The target is a putative quinol monooxygenase from Zooshikella.

Target sequence: MKNIIVIAKVESLPEHLEYIQSELLKLVTASRQDTGVIKYDLHQNINNPCQFVFYEIWESEALLEEHEKQEHLKAFIKNTEQKLKSIEIEKLHKVEA

Starting nanobody, numbered sequentially along the chain: EVQLQASGGGLVQAGGSLRLSCAASRSKGIFILMGWYRQAPGKQRELVASISLSGSTKYPDSVKGRFAISRDNAENTVYLQMNSLKPEDTAVYYCNTVDASDDEFWGQGTQVTVSS

This is the structural model for those sequences.
Amino acid sequence: MKNIIVIAKVESLPEHLEYIQSELLKLVTASRQDTGVIKYDLHQNINNPCQFVFYEIWESEALLEEHEKQEHLKAFIKNTEQKLKSIEIEKLHKVEA
Amino acid sequence: EVQLQASGGGLVQAGGSLRLSCAASRSKGIFILMGWYRQAPGKQRELVASISLSGSTKYPDSVKGRFAISRDNAENTVYLQMNSLKPEDTAVYYCNTVDASDDEFWGQGTQVTVSS
Repeated sequence: MKNIIVIAKVESLPEHLEYIQSELLKLVTASRQDTGVIKYDLHQNINNPCQFVFYEIWESEALLEEHEKQEHLKAFIKNTEQKLKSIEIEKLHKVEA
Repeated sequence: EVQLQASGGGLVQAGGSLRLSCAASRSKGIFILMGWYRQAPGKQRELVASISLSGSTKYPDSVKGRFAISRDNAENTVYLQMNSLKPEDTAVYYCNTVDASDDEFWGQGTQVTVSS
């Protein structure tokens, strides 16, 4: 059973950047406690400070699905959905060298 | 208020393909689940496909391998690619979305008719 890599891109509307960054950091702290998380790191695009990228590693797709049902993720979406320009998520397997 | 506008239905011969799309109105944010249901005359509405925010999908056995759901989060649009259509796929197809408050929203439906 392979780990699941997630790349999640979240772009803030410019006028909400500070709020969105605060909410993203709260999501990191909470999500790192979810069962099955191996890595949950937040990055900011060097050339577009409104764009943030999560790099996540999960033990299984089933545990990722449980994360998506957690109240802290739903709260994040509810608090931020009118202040985001976009959200895009990709699930990946590592291609071994 | 969320309004869902579905399109892409129509008449098609058995073995053919259709692509349904459903766009949510501009005032709504992010849906945690999007999907398609169908209802034939005299039958209960049934799930055809669902897709989560991260792209996890579910299909009943009756359509698995023939139908593919996808979503475009930037456009708040969900799609259903229907291949190898059969007369028993004839139904009104409804798109459905669920938001972060667990509120459900339904489209008006689009007719799909598959002739033999």

All structures and binding outcomes here are computer predictions, not measurements.

## Variant 1

Predicted binding after swapping I to T at position 30 is worse than that of the starting design, our first template. In CDR1, I30 rests against target I77, E81 and I87, and its backbone hydrogen-bonds to E81. T30 loses that bond and only grazes the two isoleucines, so it is probably too small and polar for this patch.

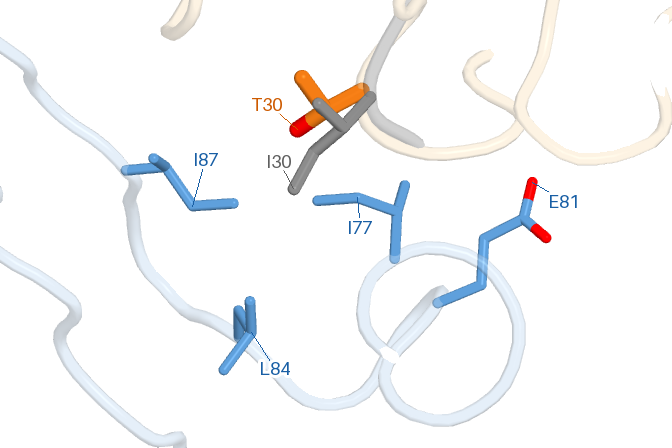
I to T at position 30 beside target I77, E81, L84 and I87, with the old side chain gray, the new one orange and the target's residues blue. In every panel, a dashed line is a polar contact in that particular model; the description keeps to bonds found in a majority of the models.

## Variant 2

With G to R at position 29 and I to F at position 32, modelled binding holds steady. Both CDR1 positions turn faint contacts into fuller ones, R29 with target E81 and F32 with target K74. Framework D72 also moves clear of the like-charged target E88. None of this adds up to a gain, and the template stays.

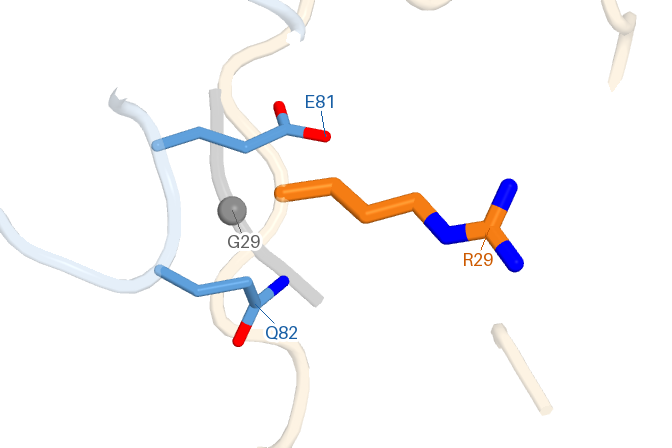
G to R at position 29, with target E81 and Q82.

## Variant 3

Swapping I to L at position 30 and S to D at position 52 greatly weakens the predicted interaction, and no reliable bound arrangement emerges. In the template, S52 of CDR2 hydrogen-bonds to target E68, which an aspartate would plausibly repel. Leucine may also fit the I77 and I87 patch less well, but the two effects cannot be separated.

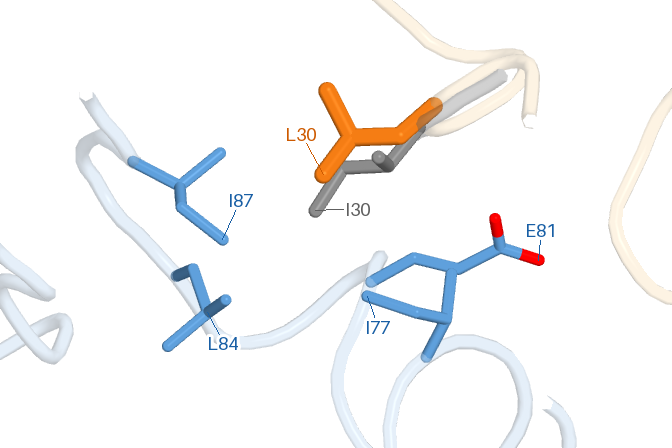
I to L at position 30, with target I77, E81, L84 and I87.

## Variant 4

With G to A at position 55 and S to R at position 56, the binder is expected to bind far less tightly. Its placement is too uncertain to read contacts from. The template's G55 brushes target K91, while S56 hydrogen-bonds to K91 and lies against E65. Arginine could crowd this spot or repel the lysine, and losing glycine could strain CDR2.

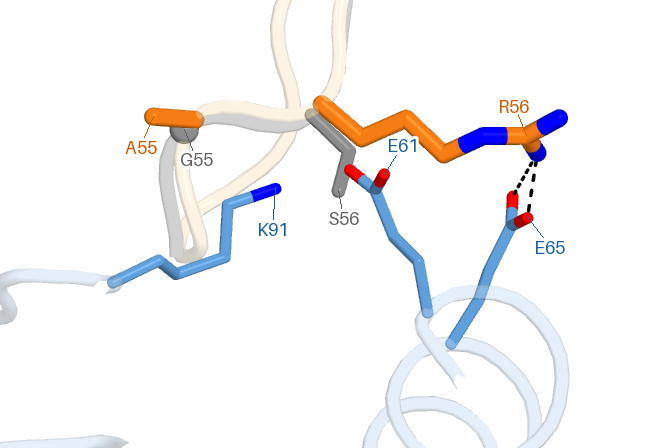
S to R at position 56 and G to A at position 55, with target E61, E65 and K91.

## Variant 5

Swapping S to T at position 56 leaves predicted recognition of the target about the same. Threonine keeps a hydroxyl, and with it the hydrogen bond to target K91, as well as the contact with E65. The extra methyl group seems to fit without adding anything, so the starting design remains the template.

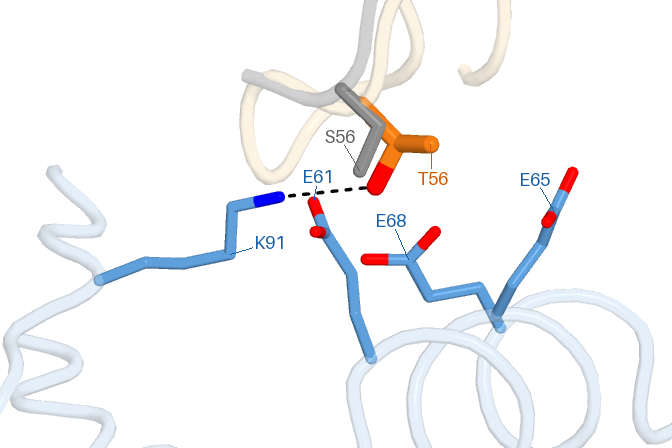
S to T at position 56, with target E61, E65, E68 and K91.

## Variant 6

The computed outcome of I to M at position 30 is a loss in binding. M30 keeps the backbone hydrogen bond to target E81 and the contact with I87, but no longer lies against I77. Together with the threonine result, this suggests the site needs a nonpolar side chain shaped to meet both target isoleucines.

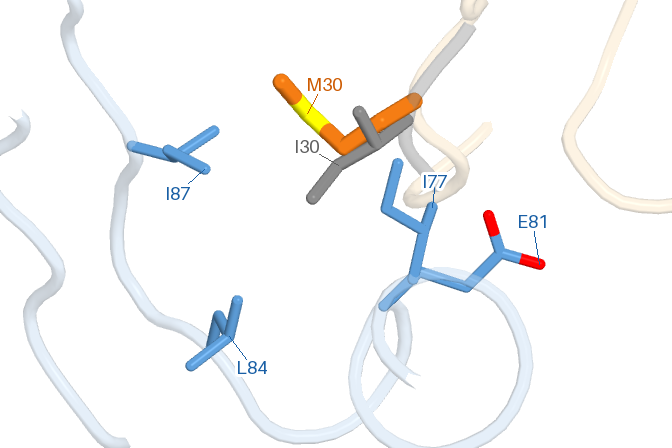
I to M at position 30, with target I77, E81, L84 and I87.

## Variant 7

Predicted binding after S to T at position 56 and K to H at position 58 is better than the template's. K58 has no lasting target contact, whereas H58 lies against target E65 and hydrogen-bonds to it. T56 keeps its contacts and adds target E61, and binder D72 no longer sits near target E88.

Since T56 alone is neutral, the gain probably comes from the histidine, by itself or in partnership with T56. Both swaps enter the template.

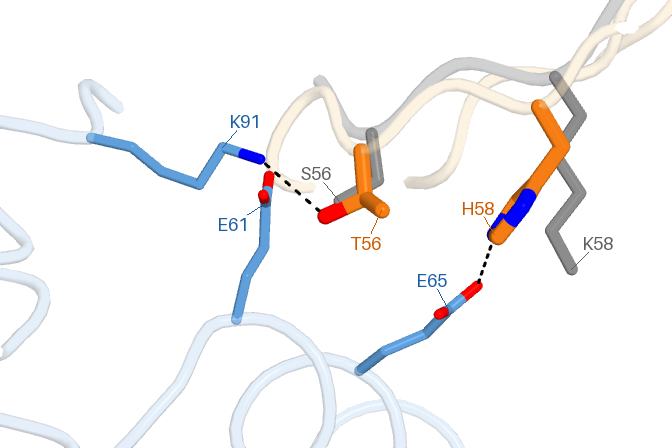
S to T at position 56 and K to H at position 58, with target E61, E65 and K91.

## Variant 8

With G to R at position 55 and D to S at position 102, modelled binding drops. R55 forms a salt bridge with target E88 and a hydrogen bond to the backbone of I89, which binder S54 now also touches. In CDR3, however, S102 gives up the salt bridge to target K74. Binder A100 also loses K74, and T56 loses E61. These losses may outweigh the new bonds, though neither swap is tested alone.

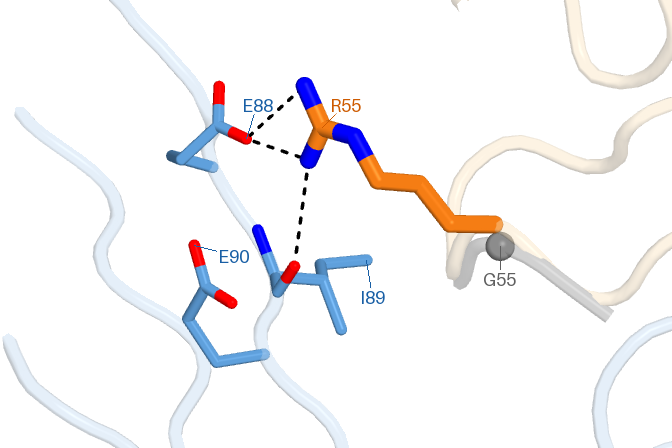
G to R at position 55, with target E88, I89 and E90.

## Variant 9

The variant with G to F at position 55 and A to S at position 100 keeps the template's predicted strength. F55 settles against target I89, and the backbone of binder S54 gains a hydrogen bond to target K91. S100 meets target K74, I77 and K78 just as alanine does. Position 55 can apparently take a large side chain, but neither swap is kept.

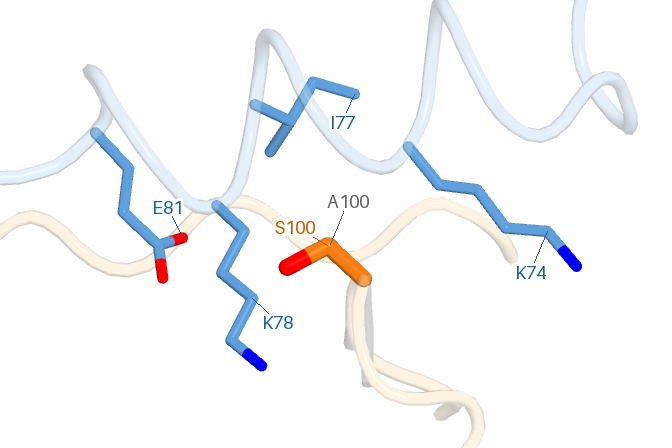
A to S at position 100, with target K74, I77, K78 and E81.

## Variant 10

With S to T at position 54 and T to S at position 56, the binder is expected to bind about as tightly. T54 keeps the hydrogen bond to target E68 and nestles among L64, E68, I89 and K91, while the backbones of binder residues 53 and 54 also bond to E68. S56 hydrogen-bonds to target E61 and K91, but H58 sits less snugly on E65. Either small hydroxyl residue seems to serve at these positions.

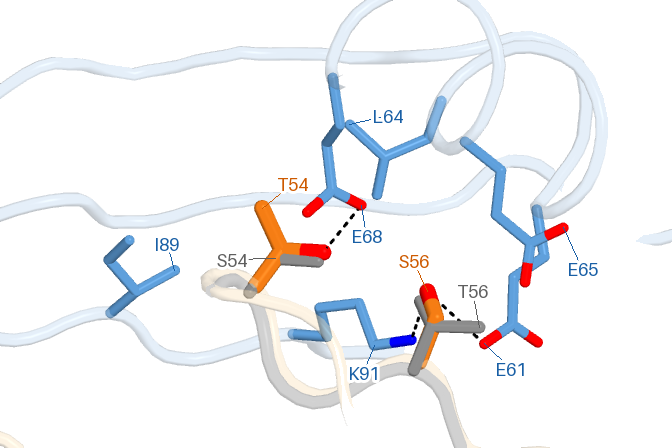
S to T at position 54 and T to S at position 56, with target E61, L64, E65, E68, I89 and K91.

## Variant 11

Swapping S to P at position 54 and G to A at position 55 makes predicted recognition deteriorate sharply. P54 touches target E68 and I89, but with neither a hydroxyl nor a backbone NH it cannot donate a hydrogen bond to E68. Binder T56 picks up a bond to E68, while A100 loses target K74.

A55 only brushes target K91, as glycine does. The missing donor at 54 is a plausible cause, although A55 also appears in variant 4 and cannot be cleared.

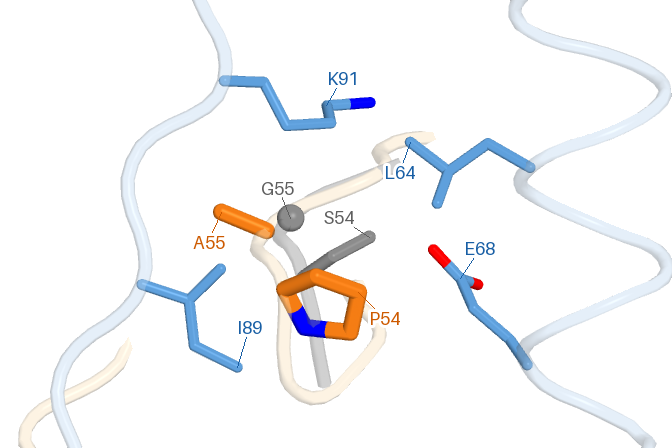
S to P at position 54 and G to A at position 55, with target L64, E68, I89 and K91.

## Variant 12

The computed outcome of I to L at position 32 and S to D at position 101 is essentially no change. L32 keeps target K74 and adds I77. D101 makes a salt bridge with target K78, which serine only skims. An exposed charge pair may earn little because it competes with water.

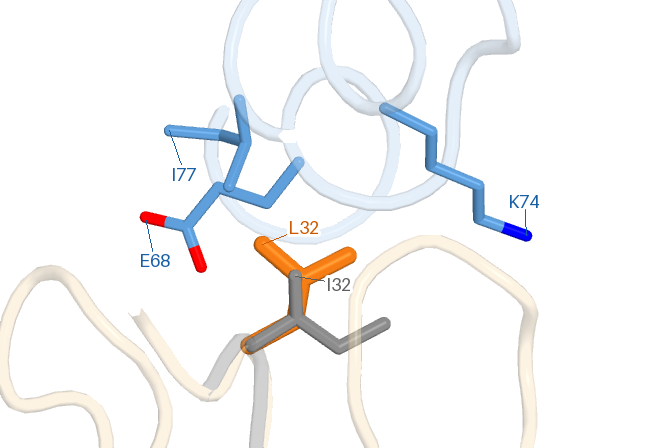
I to L at position 32, with target E68, K74 and I77.

## Variant 13

Predicted binding after V to I at position 98 is on par with the template's. Neither side chain at this CDR3 position keeps up any contact with the target, which fits the lack of effect.

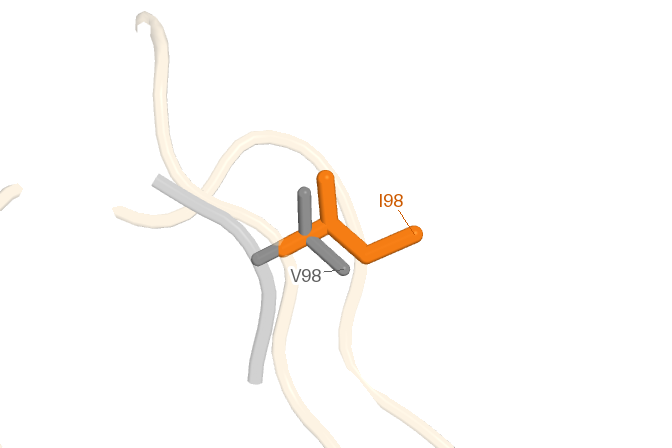
V to I at position 98, with no target residue close enough to draw.

## Variant 14

With I to M at position 32 and T to A at position 57, modelled binding rises. Residue 32 shifts from target K74 to I77, a natural partner for methionine's flexible, nonpolar chain. Position 57 has no stable target contact before or after, and the backbone of binder L53 gains a hydrogen bond to target E68.

Similar contacts appear in variants 10 and 12 without a gain, so they do not fully explain this one. Neither swap can take the credit alone, and both enter the template.

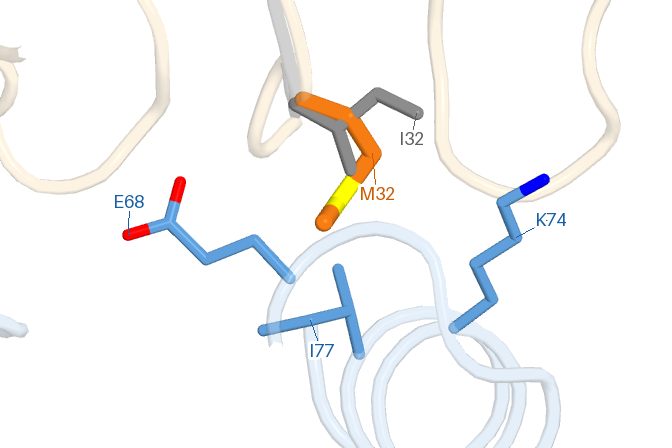
I to M at position 32, with target E68, K74 and I77.

## Variant 15

Swapping G to T at position 29 strengthens the predicted interaction. Like glycine, T29 only skims target E81 and Q82. The change is next door, where binder K28 gains a hydrogen bond to the backbone of target L84. The branched threonine may hold CDR1 in a shape that favors this bond. T29 joins the template.

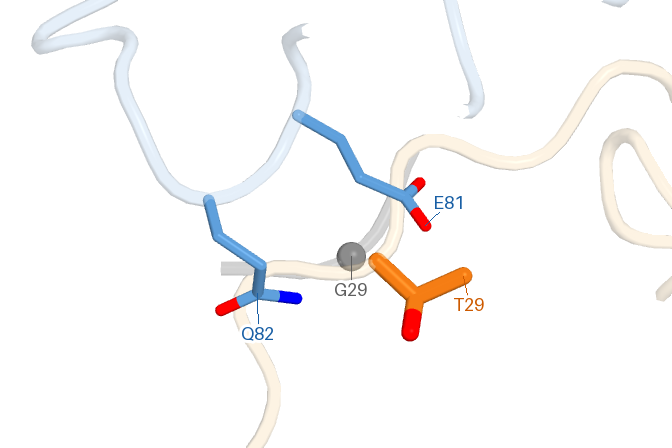
G to T at position 29, with target E81 and Q82.

## Variant 16

With K to R at position 28 and S to A at position 101, the binder is expected to bind about as tightly. R28 reproduces the lysine's contact with target Q82 and its bond to the L84 backbone. A101 loses the hydrogen bond that S101 makes to target K78 in this template, which suggests that bond is dispensable.

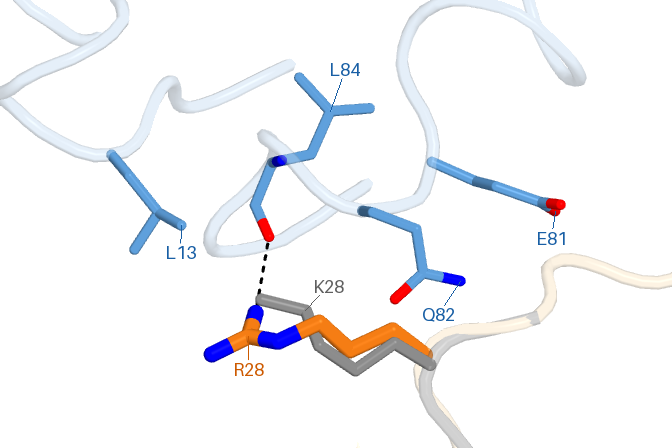
K to R at position 28, with target L13, E81, Q82 and L84.

## Variant 17

Swapping L to I at position 53 and S to R at position 101 leaves predicted recognition much as it is. Residue 53 trades target I89 for E68 and I77, and the backbone of binder S54 loses its bond to E68. R101 replaces the hydrogen bond to target K78 with a plain contact and forms a salt bridge with E81. Gains and losses may cancel.

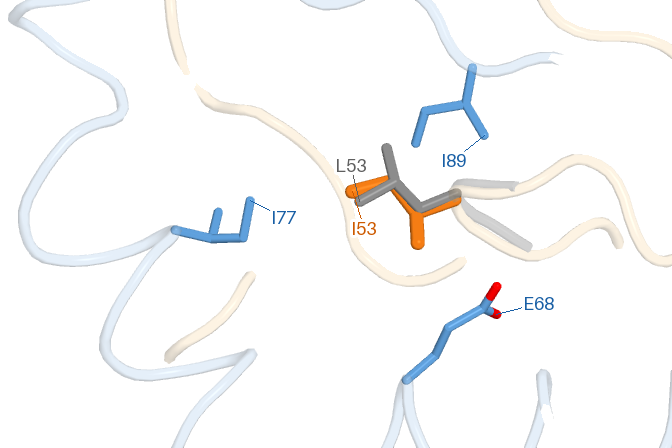
L to I at position 53, with target E68, I77 and I89.

## Variant 18

The computed outcome of S to Y at position 101 is no real change in binding. Tyrosine lies against target K78 instead of hydrogen-bonding to it. With D, A and R also appearing here in neutral variants, the position looks permissive.

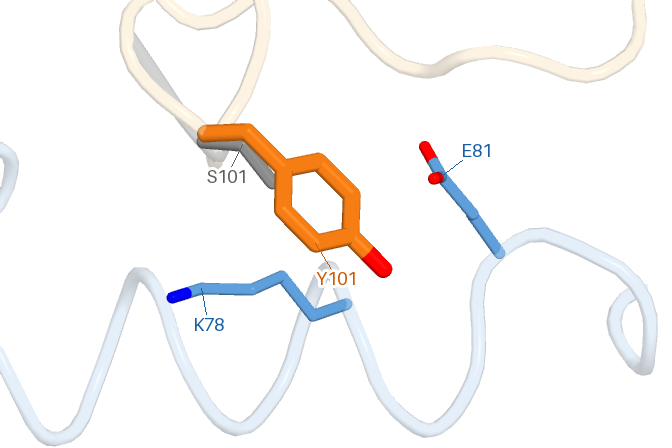
S to Y at position 101, with target K78 and E81.

## The resulting design

The best design is variant 15, which is predicted to bind far better than the start and has a confidently modelled interface. It carries G to T at position 29, I to M at position 32, S to T at position 56, T to A at position 57 and K to H at position 58.

Final sequence: EVQLQASGGGLVQAGGSLRLSCAASRSKTIFMLMGWYRQAPGKQRELVASISLSGTAHYPDSVKGRFAISRDNAENTVYLQMNSLKPEDTAVYYCNTVDASDDEFWGQGTQVTVSS

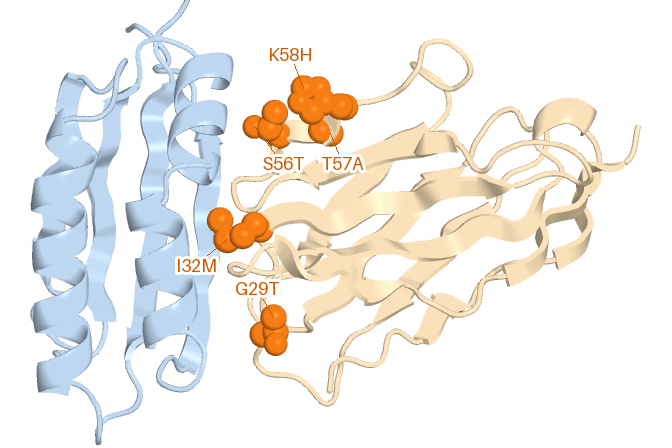
The whole final complex, with the target pale blue, the binder pale orange and the side chains that differ from the start as orange spheres.

## What the target wants

In CDR1, the predictions favor isoleucine at position 30, spanning target I77 and I87 with its backbone bonded to E81. They also favor threonine at 29, next to a lysine or arginine at 28 that bonds to the target's L84 backbone. M32 covers target L73 and I77, though its benefit is seen only together with A57.

In CDR2, they favor small hydrogen-bond donors facing the target's glutamates: serine at 52 and serine or threonine at 54 for E68, and threonine or serine at 56 for E61 and the nearby K91. Histidine at 58 engages target E65, and L53 supplies a nonpolar contact with I89.

In CDR3, the favored designs have a small residue at 100 against target K74, I77 and K78, and an aspartate at 102 paired with K74. Position 101 can vary widely.

The predictions disfavor threonine or methionine at binder position 30. They also warn against L30 with D52, A55 with either R56 or P54, and R55 with S102, although these are tested only as pairs. Extra salt bridges or bulk at positions 55 and 101 bring no predicted gain in the variants tried.